# Nanobody Recognition of a Sigma-70 Family Sigma Factor

The target was a sigma-70 family RNA polymerase sigma factor from Oscillospiraceae.

Target sequence: MNITRERVDSLLKGYRKERPTLTVLLEQELSKEMPSRSTAETLDKELSLYSALVESVMKLNSHDRPVVLFHYFSEEHISISDTAAHFDIDPSTVCRILARAKKSLALIMNRNEGT

Starting nanobody, numbered sequentially along its chain: QVQLQESGGGLVAAGGSLRLSCAASGNISGIIQMGWYRQAPGKERELVASIWSSGTTNYADSVKGRFTISRDNAKNTVYLAMASLKPEDTAVYYCAAAELGKINFGSPGPGRYNYWGQGTQVTVSS

In silico complex, binder last:
């Protein structure tokens, strides 16, 4: 894979809203009597990046992982200030953790190439 | 990888009930669909029921109204509740799962699934 920090940011932001939509689209395509192979493969590839992201989040260090999970993977949108309040830390510290985590996630996701 | 383990099969009288379980373990985050297939002696495997990660379910016509597929996400386990069993339901029942990024789009039916359990025997006596 050639995953950039910008792509990681996009996947994290899309996990809550865009990922569920893509999942429904793939399910609908695969339920057709005559599925489009190219459409199904495209959706499958994009959704597999979300799966790789989740796997990679679980490999983050124990300090960063809980913050990433709470901020990006809660059912509802969580602001930086709400995340900071939840962990009893400054909002600037949340920003630094998330920035470091995106860098780490890009490295982790690129290392998983060939598995 | 993903490992699937079925349990709950056995011998039951016609009209009776059984509940099959399929526990999934390993790297399951990419599983988009799980299902139950069955194979009677001398026949090909056929779909019984499937469940998508969205919760959408599908059933073979022969089992609609009698069988219910469900999932417990906390246990990573899929269940098949079988009621009003008939001798025609006698088969080995297999759990199967499809993984994102590995789906075989050139193989319809059971060829789509990447992982299979070992199977559990269900025998329905007259």
């Amino acid at each position: 894979m050639n995953i950039t920090r910008e792509r990681v940011d996009s996947l994290l932001k899309g996990y809550r809203k865009e990922r569920p939509t893509l999942t429904v689209l793939l399910e609908q395509e695969l339920s057709k009597e005559m599925p489009s192979r190219s459409t199904a493969e495209t959706l499958d590839k994009e959704l597999s990046l979300y799966s790789a992201l989740v796997e990679s989040v679980m490999k983050l260090n124990s300090h960063d992982r809980p913050v990433v999970l709470f901020h990006y993977f809660s059912e509802e949108h969580i602001s930086i200030s709400d995340t900071a309040a939840h962990f009893d830390i400054d909002p600037s510290t949340v920003c630094r953790i998330l920035a470091r985590a995106k860098k780490s996630l890009a490295l982790i996701m690129n290392r998983n190439e060939g598995t | 990888q993903v490992q699937l383990q079925e349990s709950g099969g056995g011998l039951v009288a016609a009209g009776g009930s059984l509940r099959l379980s399929c526990a999934a373990s390993g790297n399951i985050s990419g599983i988009i669909q799980m299902g139950w297939y069955r194979q009677a002696p001398g026949k090909e495997r056929e779909l019984v029921a499937s469940i998508w990660s969205s919760g959408t379910t599908n059933y073979a016509d022969s089992v609609k109204g009698r069988f219910t597929i469900s999932r417990d996400n906390a246990k990573n386990t899929v269940y098949l509740a079988m009621a009003s069993l008939k001798p025609e339901d006698t088969a080995v029942y297999y759990c199967a799962a499809a993984e994102l990024g590995k789906i075989n789009f050139g193989s319809p039916g059971p060829g789509r699934y990447n992982y299979w359990g070992q199977g559990t025997q269900v025998t329905v006596s007259s």

All structures and binding outcomes described here were computed predictions, and none was measured in an experiment.

## Variant 1: S29A, F105R, R112P

The starting nanobody, the first template, had no reliably placed interface, so no contacts could be assigned to Ser29 in CDR1 or Phe105 and Arg112 in CDR3. With S29A, F105R and R112P, it was predicted to bind more weakly. Its placement remained uncertain, leaving the loss unexplained, and the changes were dropped.

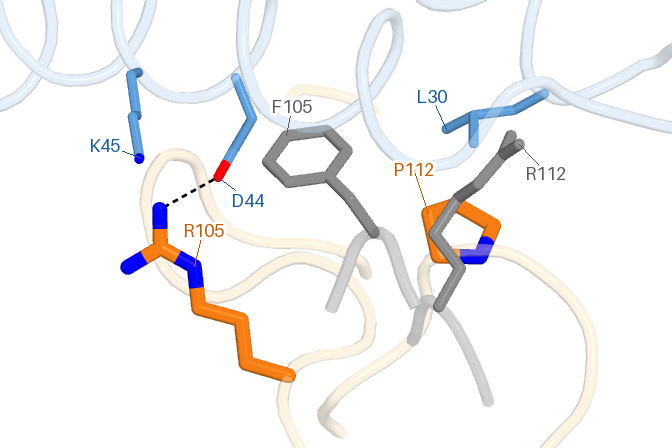
F105R and R112P near target Leu30, Asp44 and Lys45, with the old binder superposed on the new pose (old side chains gray, new ones orange, target residues blue). In every panel, a dashed line is a polar contact in that particular model; only those that persist from model to model count as bonds in the text.

## Variant 2: W52F

W52F put a smaller aromatic ring in place of CDR2 Trp52, whose contacts were likewise undefined. Predicted affinity rose, and the variant became the template. The binder now adopted a defined pose, with Phe52 against target Glu27 and Leu30. A phenyl ring probably fitted the leucine and the glutamate's methylene groups better than the bulkier indole.

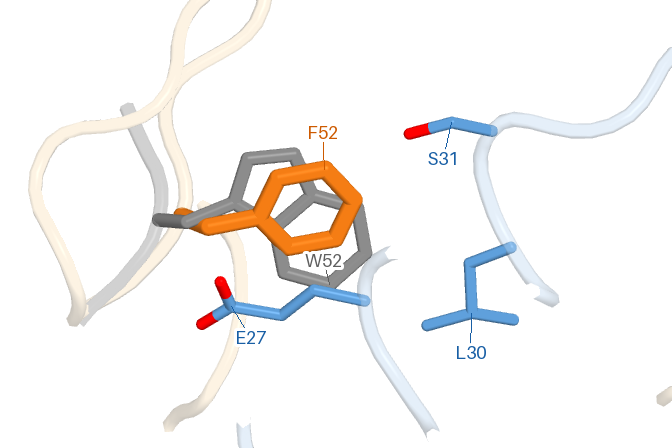
W52F beside target Glu27, Leu30 and Ser31.

## Variant 3: G101S

G101S added a small side chain to CDR3 Gly101, whose backbone hydrogen-bonded to target Asp44. The result was a large predicted loss, and glycine was retained. The variant could no longer be placed reliably. In this template, the loop may have depended on glycine's compactness or backbone freedom to reach Asp44.

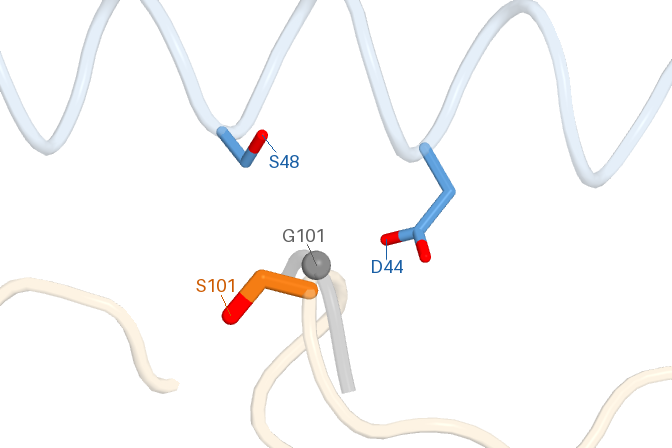
G101S superposed on the template's pose, near target Asp44 and Ser48.

## Variant 4: Q33L, G101R

Q33L replaced CDR1 Gln33, which grazed target Leu30, while G101R replaced the glycine bonded to target Asp44. The pair was strongly disfavored by the calculation and was discarded. No dependable pose emerged. The earlier serine result cast suspicion on position 101, although the two changes were not separated here.

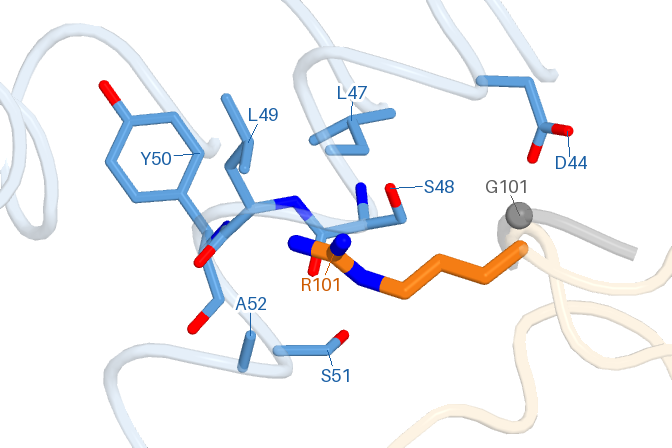
G101R superposed on the template's pose, near target Asp44 and Leu47 through Ala52.

## Variant 5: S53P, R112S

Binder Ser53 hydrogen-bonded to target Glu27, and binder Arg112 lay against target Leu30 while bonding to its backbone. With S53P and R112S, predicted affinity fell sharply, so the template stood. The new contacts were indeterminate. Proline lacks a hydrogen-bond donor and serine lacks arginine's reach, so either change could have removed an anchor.

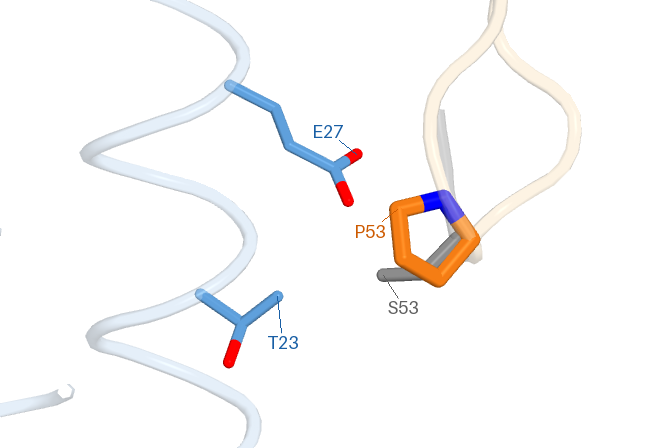
S53P beside target Thr23 and Glu27.

## Variant 6: G101R, R112N

G101R and R112N altered two CDR3 residues that hydrogen-bonded to target Asp44 and the Leu30 backbone, respectively. This variant was predicted to bind far more weakly and was set aside. It had no well-defined position on the target. A disturbed loop at 101 or the shorter side chain at 112 might have been responsible.

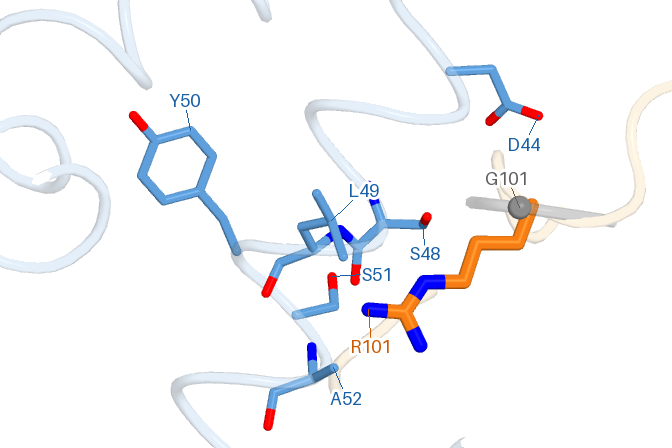
G101R superposed on the template's pose, near target Asp44 and Ser48 through Ala52.

## Variant 7: F52H, T56E, F105W

Binder Phe52 rested on target Glu27 and Leu30, Thr56 brushed Glu27, and Phe105 covered target Leu26, Leu30, Arg37, Ala40, Glu41 and Asp44. Together, F52H, T56E and F105W were predicted to impair binding severely, and none was kept. No trustworthy interface remained. Plausible causes included a more polar ring at 52, an acid near Glu27 and excess bulk at 105.

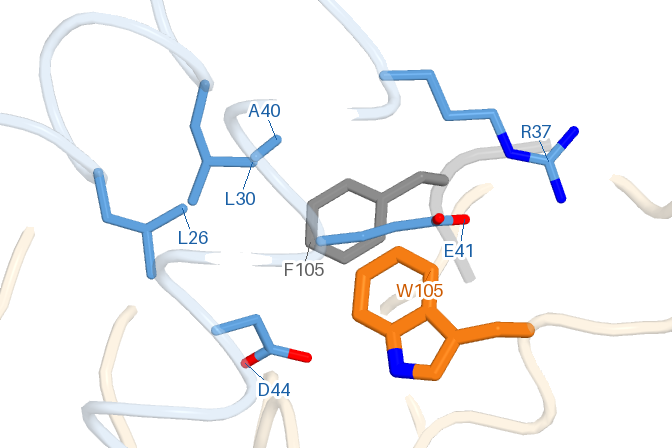
F105W superposed on the template's pose, among target Leu26, Leu30, Arg37, Ala40, Glu41 and Asp44.

## Variant 8: I32E, S54K, N58D

Binder Ile32 lay against target Leu26 and Glu27, Ser54 bonded to Glu27 through both backbone and hydroxyl, and Asn58 lightly touched target Ser31. I32E, S54K and N58D produced a predicted loss, leaving the template unchanged.

Glu32 kept isoleucine's neighbors but brought a negative charge close to Glu27. Lys54 kept the backbone bond and stretched over target Thr23, Val24 and Glu27, while Asp58 made no persistent contact. Charge repulsion and the missing hydroxyl bond were both possible costs.

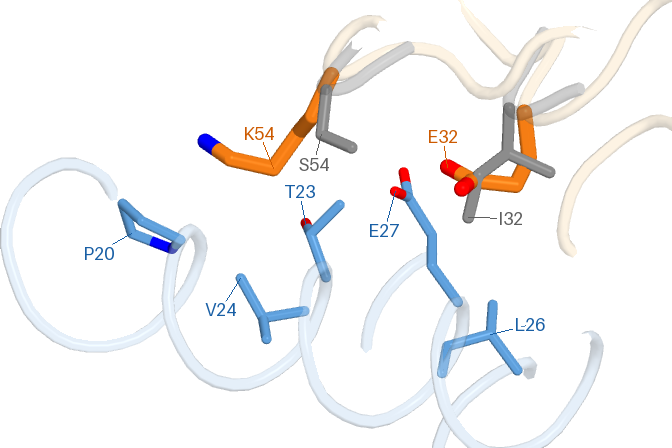
S54K and I32E near target Pro20, Thr23, Val24, Leu26 and Glu27.

## Variant 9: S29F, F105H

S29F enlarged a CDR1 serine that only skimmed target Ser51 and Glu55. F105H replaced the ring spanning target Leu26, Leu30 and the helix face from Arg37 to Asp44. The variant was predicted to bind more tightly and became the template.

Phe29 met target Val54. His105 gave up the leucines and Arg37 but stayed against Ala40, Glu41 and Asp44, adding a hydrogen bond to Asp44. The gain may have come from the new nonpolar contact, from a ring able to donate a bond to a carboxylate, or from both.

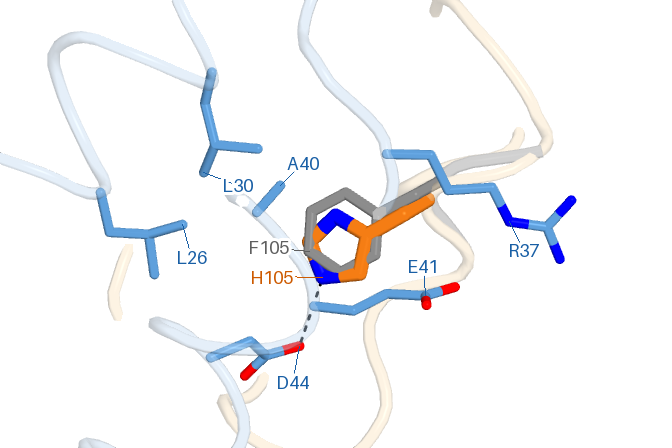
F105H among target Leu26, Leu30, Arg37, Ala40, Glu41 and Asp44.

## Variant 10: G101R

G101R was made alone in the new template, where the Gly101 backbone still bonded to target Asp44. Predicted affinity fell steeply, and the change was rejected. The pose became uncertain, as it had with serine, suggesting that the loop in this sequence context accommodated a side chain poorly.

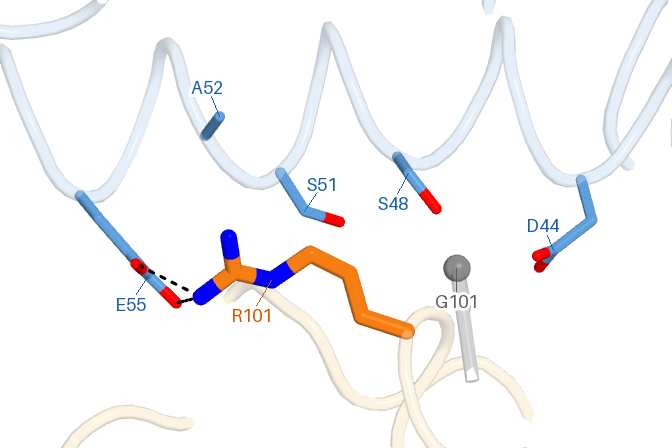
G101R near target Asp44, Ser48, Ser51, Ala52 and Glu55.

## Variant 11: F52V, T56I, G101E

F52V removed the ring on target Glu27 and Leu30, T56I altered a marginal contact with Glu27, and G101E replaced the glycine bonded to target Asp44. The calculation strongly disfavored the combination, and the template was retained. No reliable contacts could be read. Valine may have been too short to reach Leu30, and Glu101 may have strained the loop or repelled Asp44.

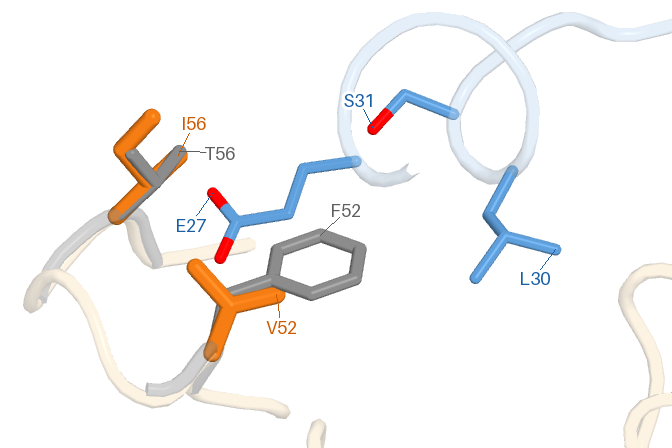
F52V and T56I superposed on the template's pose, near target Glu27, Leu30 and Ser31.

## Variant 12: H105P

H105P replaced the histidine that lay on target Ala40, Glu41 and Asp44 and hydrogen-bonded to the last. The change was predicted to impair binding, so histidine stayed. Pro105 touched target Arg37, Ala40 and Glu41, and binder Ile103 gained contact with target Leu30. This packing apparently did not repay the lost bond to Asp44, although proline could also have constrained the loop.

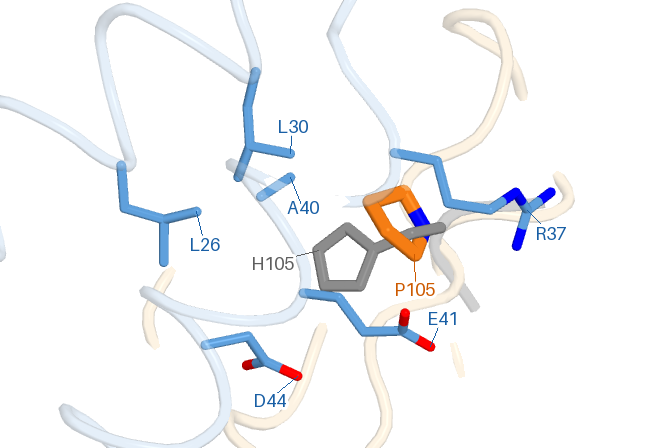
H105P among target Leu26, Leu30, Arg37, Ala40, Glu41 and Asp44.

## Variant 13: S53E, S54L

In this template, binder Ser53 made only glancing contact with target Thr23 and Glu27, while Ser54 held Glu27 by backbone and hydroxyl. S53E and S54L gave a predicted gain, and both were carried forward.

Glu53 formed a salt bridge with target Arg19 and a backbone bond to Glu27, despite lying near that residue's like charge. Leu54 preserved its backbone bond and covered target Thr23, Val24 and Glu27, and binder Leu100 gained contact with target Asp44. The ion pair and broader packing together probably outweighed the repulsion and the lost hydroxyl.

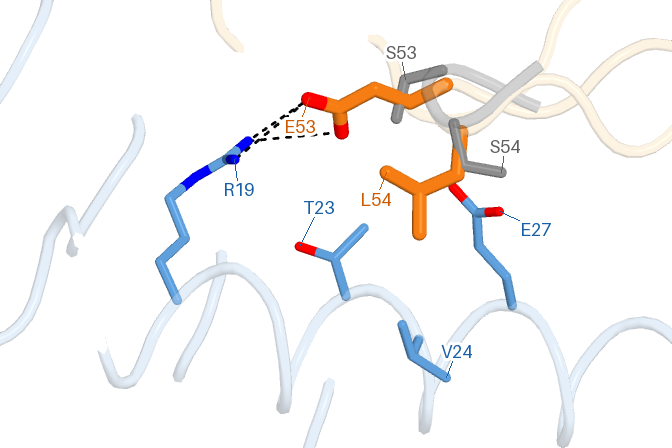
S54L and S53E near target Arg19, Thr23, Val24 and Glu27.

## Variant 14: Q33L, L54T, P110E

L54T replaced the leucine on target Thr23, Val24 and Glu27, while Q33L and P110E changed residues with no lasting target contact in this template. Predicted affinity rose, making this the new template.

Thr54 restored a side-chain hydrogen bond to Glu27 while keeping the backbone bond and packing there. Leu33 and Glu110 made no steady contact with the target. Binder Asn27 lost a hydrogen bond to target Glu55, and Leu100 lost its contact with Asp44. Threonine's hydroxyl offered the simplest explanation for the gain, but indirect effects of the other changes could not be excluded.

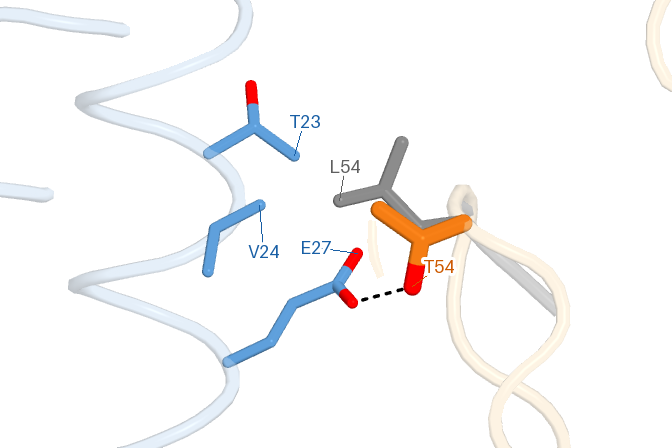
L54T beside target Thr23, Val24 and Glu27.

## Variant 15: E99Q, G101R

E99Q neutralized a CDR3 glutamate with no stable target contact, and G101R replaced the glycine bonded to target Asp44. Predicted affinity was essentially unchanged, and the template was kept.

Arg101 preserved the backbone bond to Asp44, lay against target Ser48 and Thr115, and hydrogen-bonded to the Thr115 backbone. Glycine was therefore not indispensable. E99Q, or the changes adopted since variant 10, may have allowed the loop to accommodate arginine.

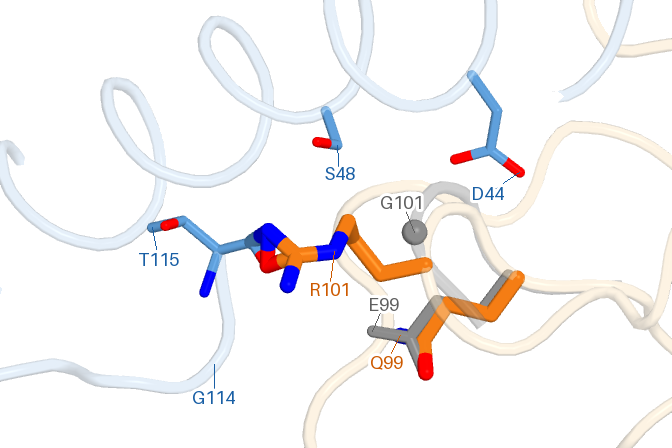
G101R and E99Q near target Asp44, Ser48, Gly114 and Thr115.

## What the target wants from a binder

The best design was variant 14, which carried S29F, Q33L, W52F, S53E, S54T, F105H and P110E. It had a confidently modelled interface on a largely helical surface and was predicted to bind far more tightly than the start.

Final sequence: QVQLQESGGGLVAAGGSLRLSCAASGNIFGIILMGWYRQAPGKERELVASIFETGTTNYADSVKGRFTISRDNAKNTVYLAMASLKPEDTAVYYCAAAELGKINHGSPGEGRYNYWGQGTQVTVSS

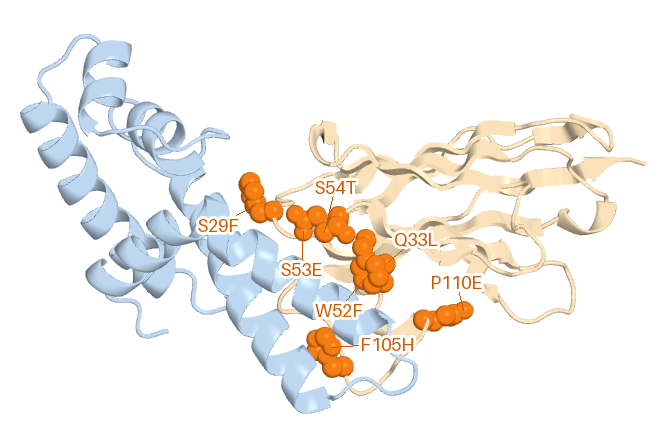
The whole final complex, with the target pale blue, the binder pale orange and side chains that differ from the start as orange spheres.

The predictions favored hydrogen bonds to two target acids, surrounded by nonpolar packing. At target Glu27, they favored binder Phe52 and Ile32 for packing, a small hydroxyl-bearing residue at 54, and an acid at 53 reaching target Arg19. At target Asp44, they favored the donor ring of His105 and the backbone of Gly101, with Ile103 alongside and Leu100 on target Leu47 and Ser48. Binder Arg112 held target Leu30, while aromatic Phe29 covered target Ser51, Val54, Glu55 and Met58. Among the gains, only W52F was made alone.

The calculation disfavored tryptophan at 52 and proline at 105. Combinations that placed an acid at 32, shortened Arg112, or put histidine or valine at 52 also lost predicted affinity. Glycine remained the safest choice at 101, where a side chain was tolerated in only one context and brought no predicted gain.